Scientist: The target is a head-tail connector protein from Enterococcus, possibly just one domain of it, and the binder is a nanobody.

Target sequence: MTIEELKNYLRIDTKSDDSLLEMLRLSAEAYILGAVDNQEQAKLDARFKLAVALLVGSWYESRSNESASTSEIPFGVQSIITQLRGV

Starting nanobody: DVQLVESGGGVVQPGGSLRLSCVASGYTSSINGMGWYRQAPGKEREKVAHIFYLDLTIYADSAKGRFTISRDESKNTVYLQMNSLRPEDTAAYYCRAIVVLEDRTYWGQGTLVTVSS

Predicted structure:
């Protein structure tokens, strides 16, 4: 997933957070692929890009929140990861 | 290039505990995940535990409830606390670092854990 695809999905118009968004994207990809057995197959699934975007969006929206350091992911992301494990 | 140095392996009796450490250095790109694989003689290397952004963790089923992965504040050292060790945990334990931007995984040389009476 490119940074421009991610920004379009998240409806972000500015360039001011591009470095943060890139870090979040790389971190989300690492996490999601770490949760599946067949990483090559998961990367080809259309739901992979969706999971990345949702996880980045969650982290991005909560980045200034004092509780943002909790190690939780959204239920919708967990559900997609479970589906990707089934492929 | 990322360099990973494991330590903390040894010989313990069943039911014992060990704490493995892995120190990362030499990285120029962000490390997006770190963790542990293990390989027993005659077996394929298998996942054990990994830690990611915001300390999100993923454990293999064989590790859940017995092993805990954590890291220090600098995020360059990762620990694996192994409790209630069993003979089937005997393996070489390898530290792994994931760098997504480079499309690379880096490996340490391994530290041996032996669980025997």
């Amino acid at each position: 997933m490119t940074i421009e695809e991610l920004k379009n999905y998240l409806r972000i118009d500015t360039k001011s957070d591009d470095s943060l968004l890139e870090m979040l994207r790389l971190s989300a990809e690492a996490y999601i692929l770490g949760a599946v057995d067949n990483q090559e197959q998961a990367k080809l699934d259309a739901r992979f890009k969706l999971a990345v975007a949702l996880l980045v969006g969650s982290w991005y929206e909560s980045r200034s929140n004092e509780s943002a350091s909790t190690s939780e992911i959204p239920f919708g992301v967990q559900s997609i990861i479970t589906q990707l494990r089934g492929v | 290039d990322v360099q990973l140095v494991e330590s903390g392996g040894g010989v313990v009796q069943p039911g014992g505990s060990l704490r493995l450490s892995c120190v990362a250095s030499g990285y120029t790109s962000s490390i997006n995940g770190m963790g542990w694989y293990r390989q027993a003689p005659g077996k394929e290397r298998e996942k054990v535990a990994h830690i990611f952004y915001l300390d999100l963790t993923i454990y293999a089923d064989s590790a859940k409830g017995r092993f805990t992965i954590s890291r220090d504040e600098s995020k360059n050292t990762v620990y694996l606390q192994m409790n209630s060790l069993r003979p089937e945990d005997t393996a070489a334990y390898y530290c792994r670092a994931i760098v997504v931007l480079e499309d690379r995984t880096y490996w340490g040389q391994g530290t041996l854990v032996t669980v025997s009476s």

How does the starting design sit?

Colleague: Mostly against a helical surface. Structures and effects alike come from computational assessment of the interface, not from experiment. Numbering runs sequentially along each chain, without an antibody scheme.

The binder's CDR2 makes most of the contacts. Its F52 rests on target A30 and Y31, its Y53 on M23, L24, S27 and W59, and its L54 on W59. Binder L56 reaches target Y31, W59 and the stretch from S71 to I73, while binder I58 covers Y31, G34 and A35. Outside that loop, N32 in CDR1 meets target L26, and V100 in CDR3 lies against L26, E29 and A30. Framework K47 hydrogen bonds to the backbone of target G34 and V36.

Scientist: What does L54->E do in CDR2?

Colleague: Predicted binding is much weaker. Leucine lies against target W59, whereas the glutamate variant has no reliable pose. A negative charge may be a poor neighbor for that aromatic ring.

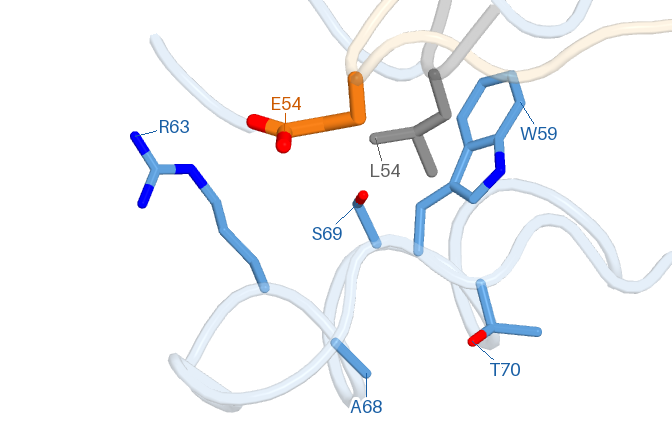
The L54->E swap near target W59, R63, A68, S69 and T70, with the old side chain gray, the new one orange and target residues blue. Throughout, dashed lines are the polar contacts of just the one model drawn; only those that persist from model to model count as bonds in the text.

Scientist: And D55->Y, next door?

Colleague: That is computed to be strongly unfavorable. The aspartate has no consistent target contact, yet tyrosine leaves the placement uncertain. The contacts don't explain this, though aspartate may help shape the CDR2 turn.

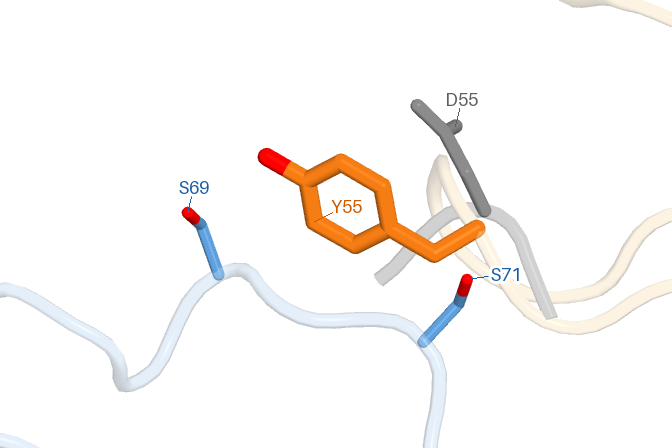
The D55->Y variant laid onto the earlier pose, near target S69 and S71.

Scientist: How does I58->L fare in the same loop?

Colleague: Predicted binding is essentially unchanged. Leucine covers target Y31, G34 and A35 just as isoleucine does. Both are nonpolar and equal in size, so the branch point seems to matter little. The starting design remains the current lead.

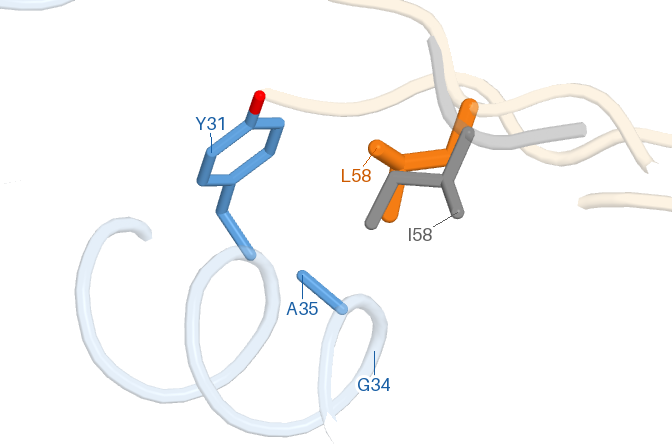
The I58->L swap beside target Y31, G34 and A35.

Scientist: What about L101->P in CDR3?

Colleague: It greatly weakens predicted binding. Leucine only grazes target E22 and L26, and with proline no dependable pose emerges. Proline restricts the backbone and lacks an amide hydrogen, so it may distort the loop that presents binder V100.

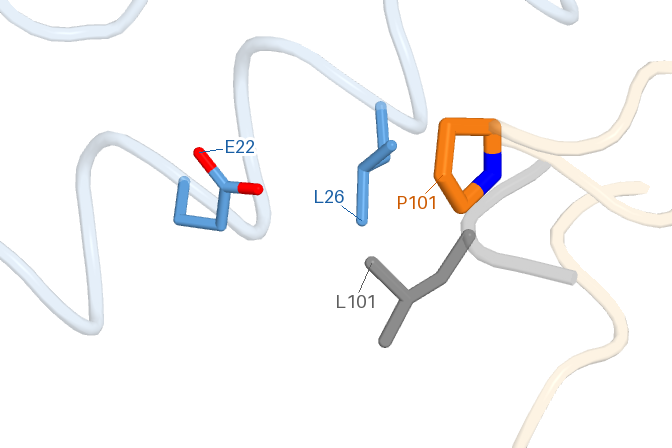
The L101->P swap near target E22 and L26.

Scientist: Back in CDR2, what happens with T57->Y?

Colleague: Predicted binding falls sharply. Threonine just brushes target Y31, and the tyrosine variant cannot be placed with confidence. A bulky ring might disturb the flanking binder residues L56 and I58, but the contacts leave the cause open.

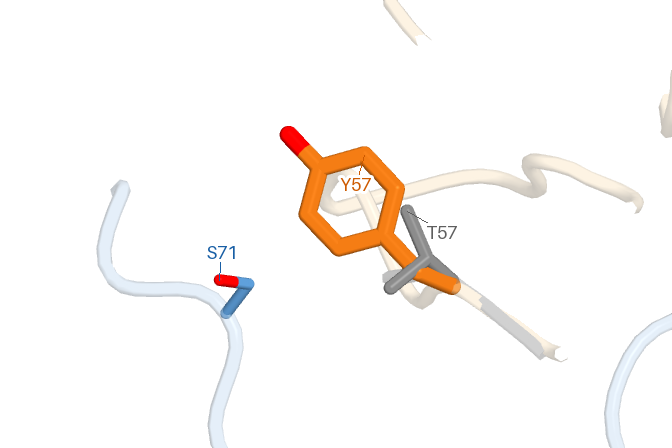
The T57->Y variant laid onto the earlier pose, near target S71.

Scientist: And F52->V, also in CDR2?

Colleague: The swap is computed to be highly unfavorable. Phenylalanine presses against target A30 and Y31, while valine yields no trustworthy pose. Alanine's tiny side chain leaves room for a broad ring against the helix, and valine is probably too short to fill that space.

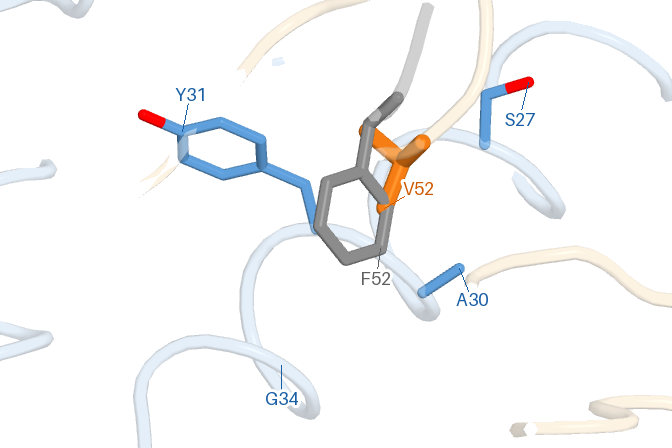
The F52->V swap beside target S27, A30, Y31 and G34.

Scientist: What comes of its neighbor, Y53->S?

Colleague: Far weaker predicted binding. Tyrosine spans target M23, L24, S27 and W59, and with serine the pose is unresolved. Serine retains a hydroxyl but loses the ring, which likely does the work on this mostly nonpolar patch.

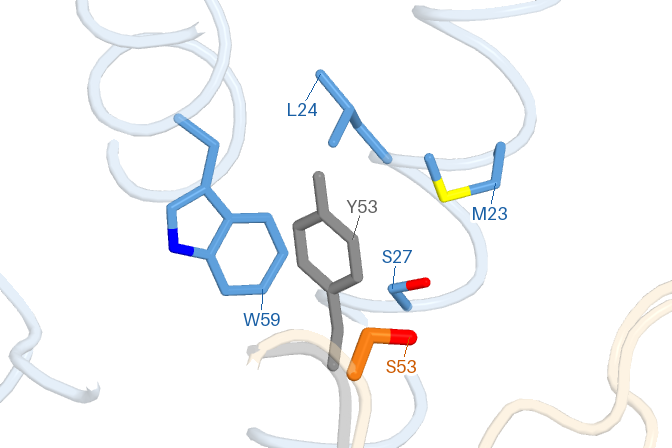
The Y53->S variant laid onto the earlier pose, with target M23, L24, S27 and W59.

Scientist: How about R96->K, at the base of CDR3?

Colleague: It is computed to be about neutral. Arginine makes only glancing contact with target Q39, and lysine makes no lasting contact. The charge is preserved and little is lost. The current lead is still the starting design.

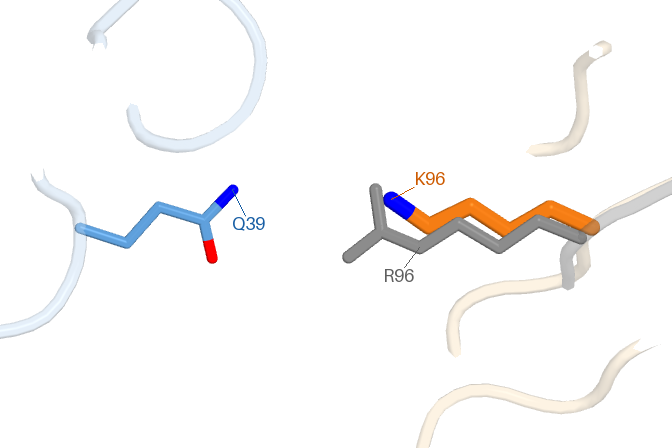
The R96->K swap near target Q39.

Scientist: What does L101->R do in that loop?

Colleague: Predicted binding is stronger. Where leucine only skims target E22 and L26, arginine settles against L26. Its long carbon chain can supply that packing without proline's backbone constraint, and its positive tip may suit the acidic E22 nearby. This variant becomes the current lead.

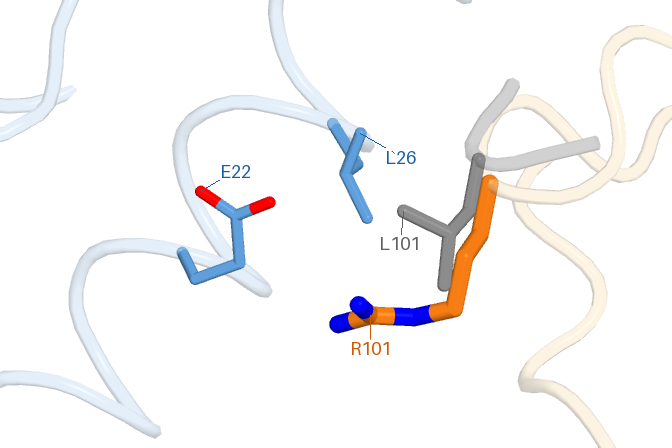
The L101->R swap beside target E22 and L26.

Scientist: With R101 in place, what about Y53->L in CDR2?

Colleague: Predicted binding is much weaker than the current lead's. Tyrosine's fit against target M23, L24, S27 and W59 gives way to an uncertain pose. Since both serine and leucine fare badly, neither a hydroxyl nor hydrophobicity alone seems enough. The patch appears to need a large, flat side chain.

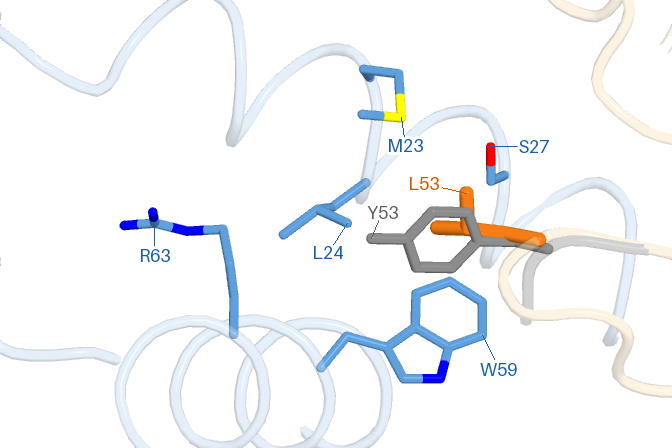
The Y53->L swap among target M23, L24, S27, W59 and R63.

Scientist: And I58->T?

Colleague: That one is computed to be very unfavorable. Isoleucine covers target Y31, G34 and A35, but threonine gives no convincing pose. It branches like isoleucine while being smaller and polar. With leucine tolerated, nonpolar bulk looks like the requirement.

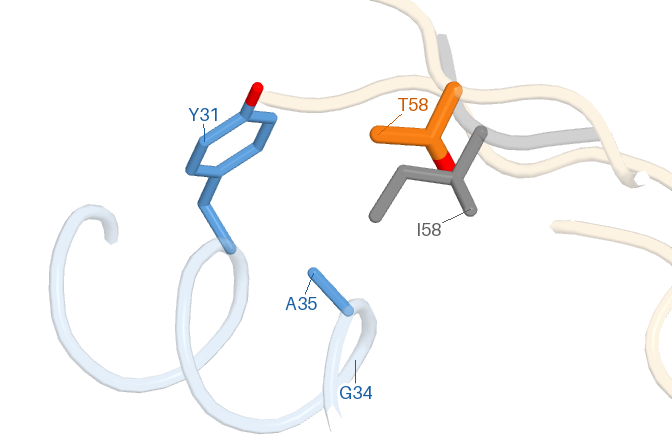
The I58->T swap beside target Y31, G34 and A35.

Scientist: How does L54->R turn out?

Colleague: It is computed to be favorable. Arginine keeps leucine's packing against target W59 and adds hydrogen bonds to the W59 backbone and to S62. It has the reach and the donor groups that both leucine and glutamate lack, which plausibly explains the gain. The current lead now carries R54 and R101.

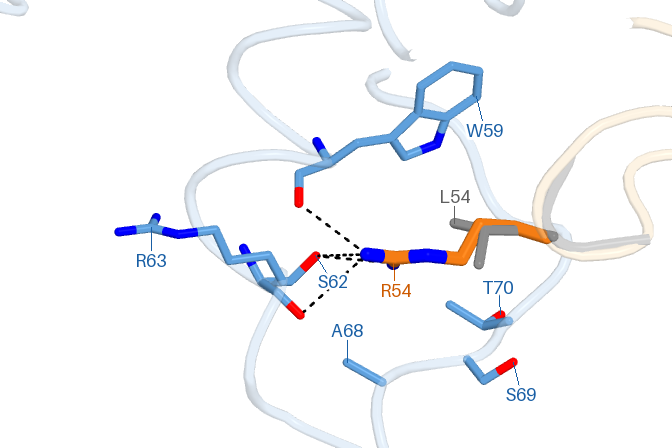
The L54->R swap near target W59, S62, R63, A68, S69 and T70.

Scientist: Two residues along, what does L56->T do?

Colleague: It makes predicted binding far weaker. Threonine still touches the same target residues as leucine does in the current lead: Y31, W59, S71 and I73. The partners alone therefore don't explain the loss. A shorter, polar side chain probably fills this largely hydrophobic site less well.

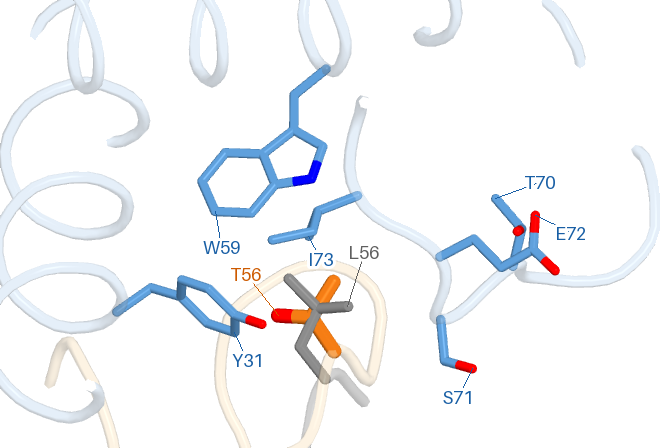
The L56->T swap among target Y31, W59, T70, S71, E72 and I73.

Scientist: What is the effect of F52->L?

Colleague: Predicted binding drops steeply. Phenylalanine sits on target A30 and Y31, and leucine leaves the pose in doubt. Leucine is larger than valine, yet neither substitutes, suggesting that the ring's size or flatness matters.

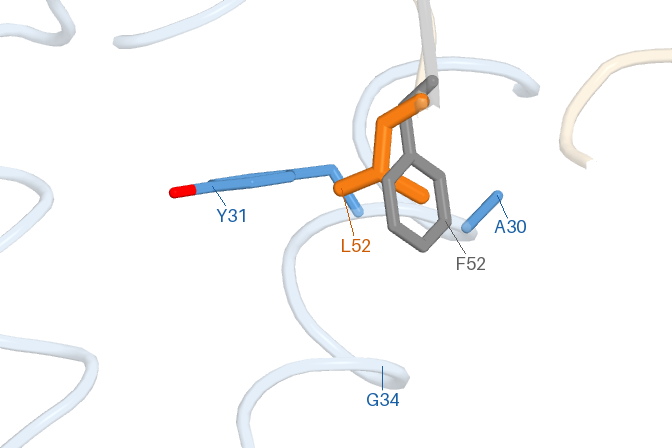
The F52->L variant laid onto the earlier pose, with target A30, Y31 and G34.

Scientist: And I98->V in CDR3?

Colleague: Predicted binding stays about level. Isoleucine has only a faint contact with target A30, and valine, one carbon shorter, has no persistent one. That contact seems to contribute little, and the current lead keeps I98.

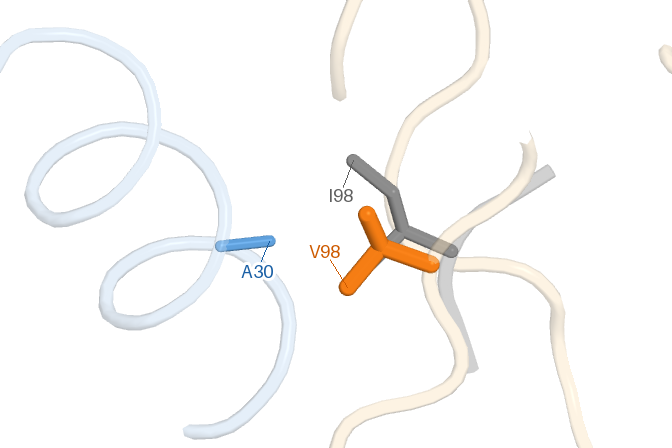
The I98->V swap near target A30.

Scientist: What about R96->Q?

Colleague: Predicted binding comes out stronger. Arginine hardly reaches target Q39, and glutamine has no stable target contact, so no new bond from this residue accounts for it. Because lysine changes little, removing the positive charge may be what helps, perhaps through local electrostatics or the loop's shape. This swap is carried forward.

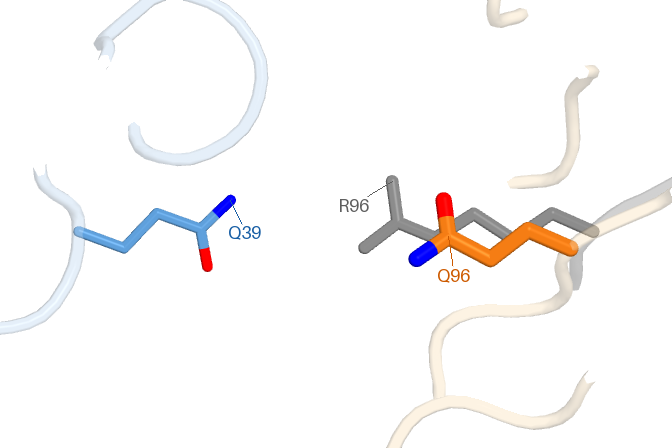
The R96->Q swap near target Q39.

Scientist: Where does that leave the design?

Colleague: The best overall combines L54->R, R96->Q and L101->R. Its predicted binding is far stronger than the starting design's, and its interface is modelled with confidence.

Final nanobody: DVQLVESGGGVVQPGGSLRLSCVASGYTSSINGMGWYRQAPGKEREKVAHIFYRDLTIYADSAKGRFTISRDESKNTVYLQMNSLRPEDTAAYYCQAIVVREDRTYWGQGTLVTVSS

The central packing persists, joined by the hydrogen bonds from binder R54. This model also shows salt bridges from binder R101 to target E22 and from binder D103 to target K43, though neither can be assigned to one swap alone.

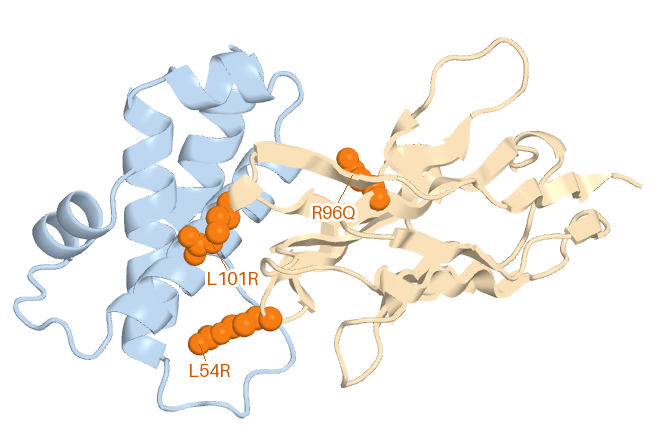
The whole final complex, with the target pale blue, the binder pale orange and the side chains that differ from the start as orange spheres.

Scientist: So what does this target want from a binder?

Colleague: The predictions favor a large nonpolar core in CDR2. That means aromatic rings at binder 52 and 53, over target A30 and Y31 and the patch formed by M23, L24, S27 and W59. It also means leucine at binder 56, against target Y31, W59 and I73, and isoleucine or leucine at 58, over Y31, G34 and A35. Binder N32, K47 and V100 keep their contacts, but no swap tests them.

At the edges, the predictions favor arginine at binder 54, reaching target W59 and S62, and at 101, reaching E22 and L26. Neutral glutamine is preferred to a positive charge at binder 96, while 98 accepts isoleucine or valine. They argue against shrinking the rings at 52 and 53, and against threonine at 56 or 58, glutamate at 54 and proline at 101. Tyrosine at 55 or 57 is also disfavored, even though the original residues there have little or no contact with the target.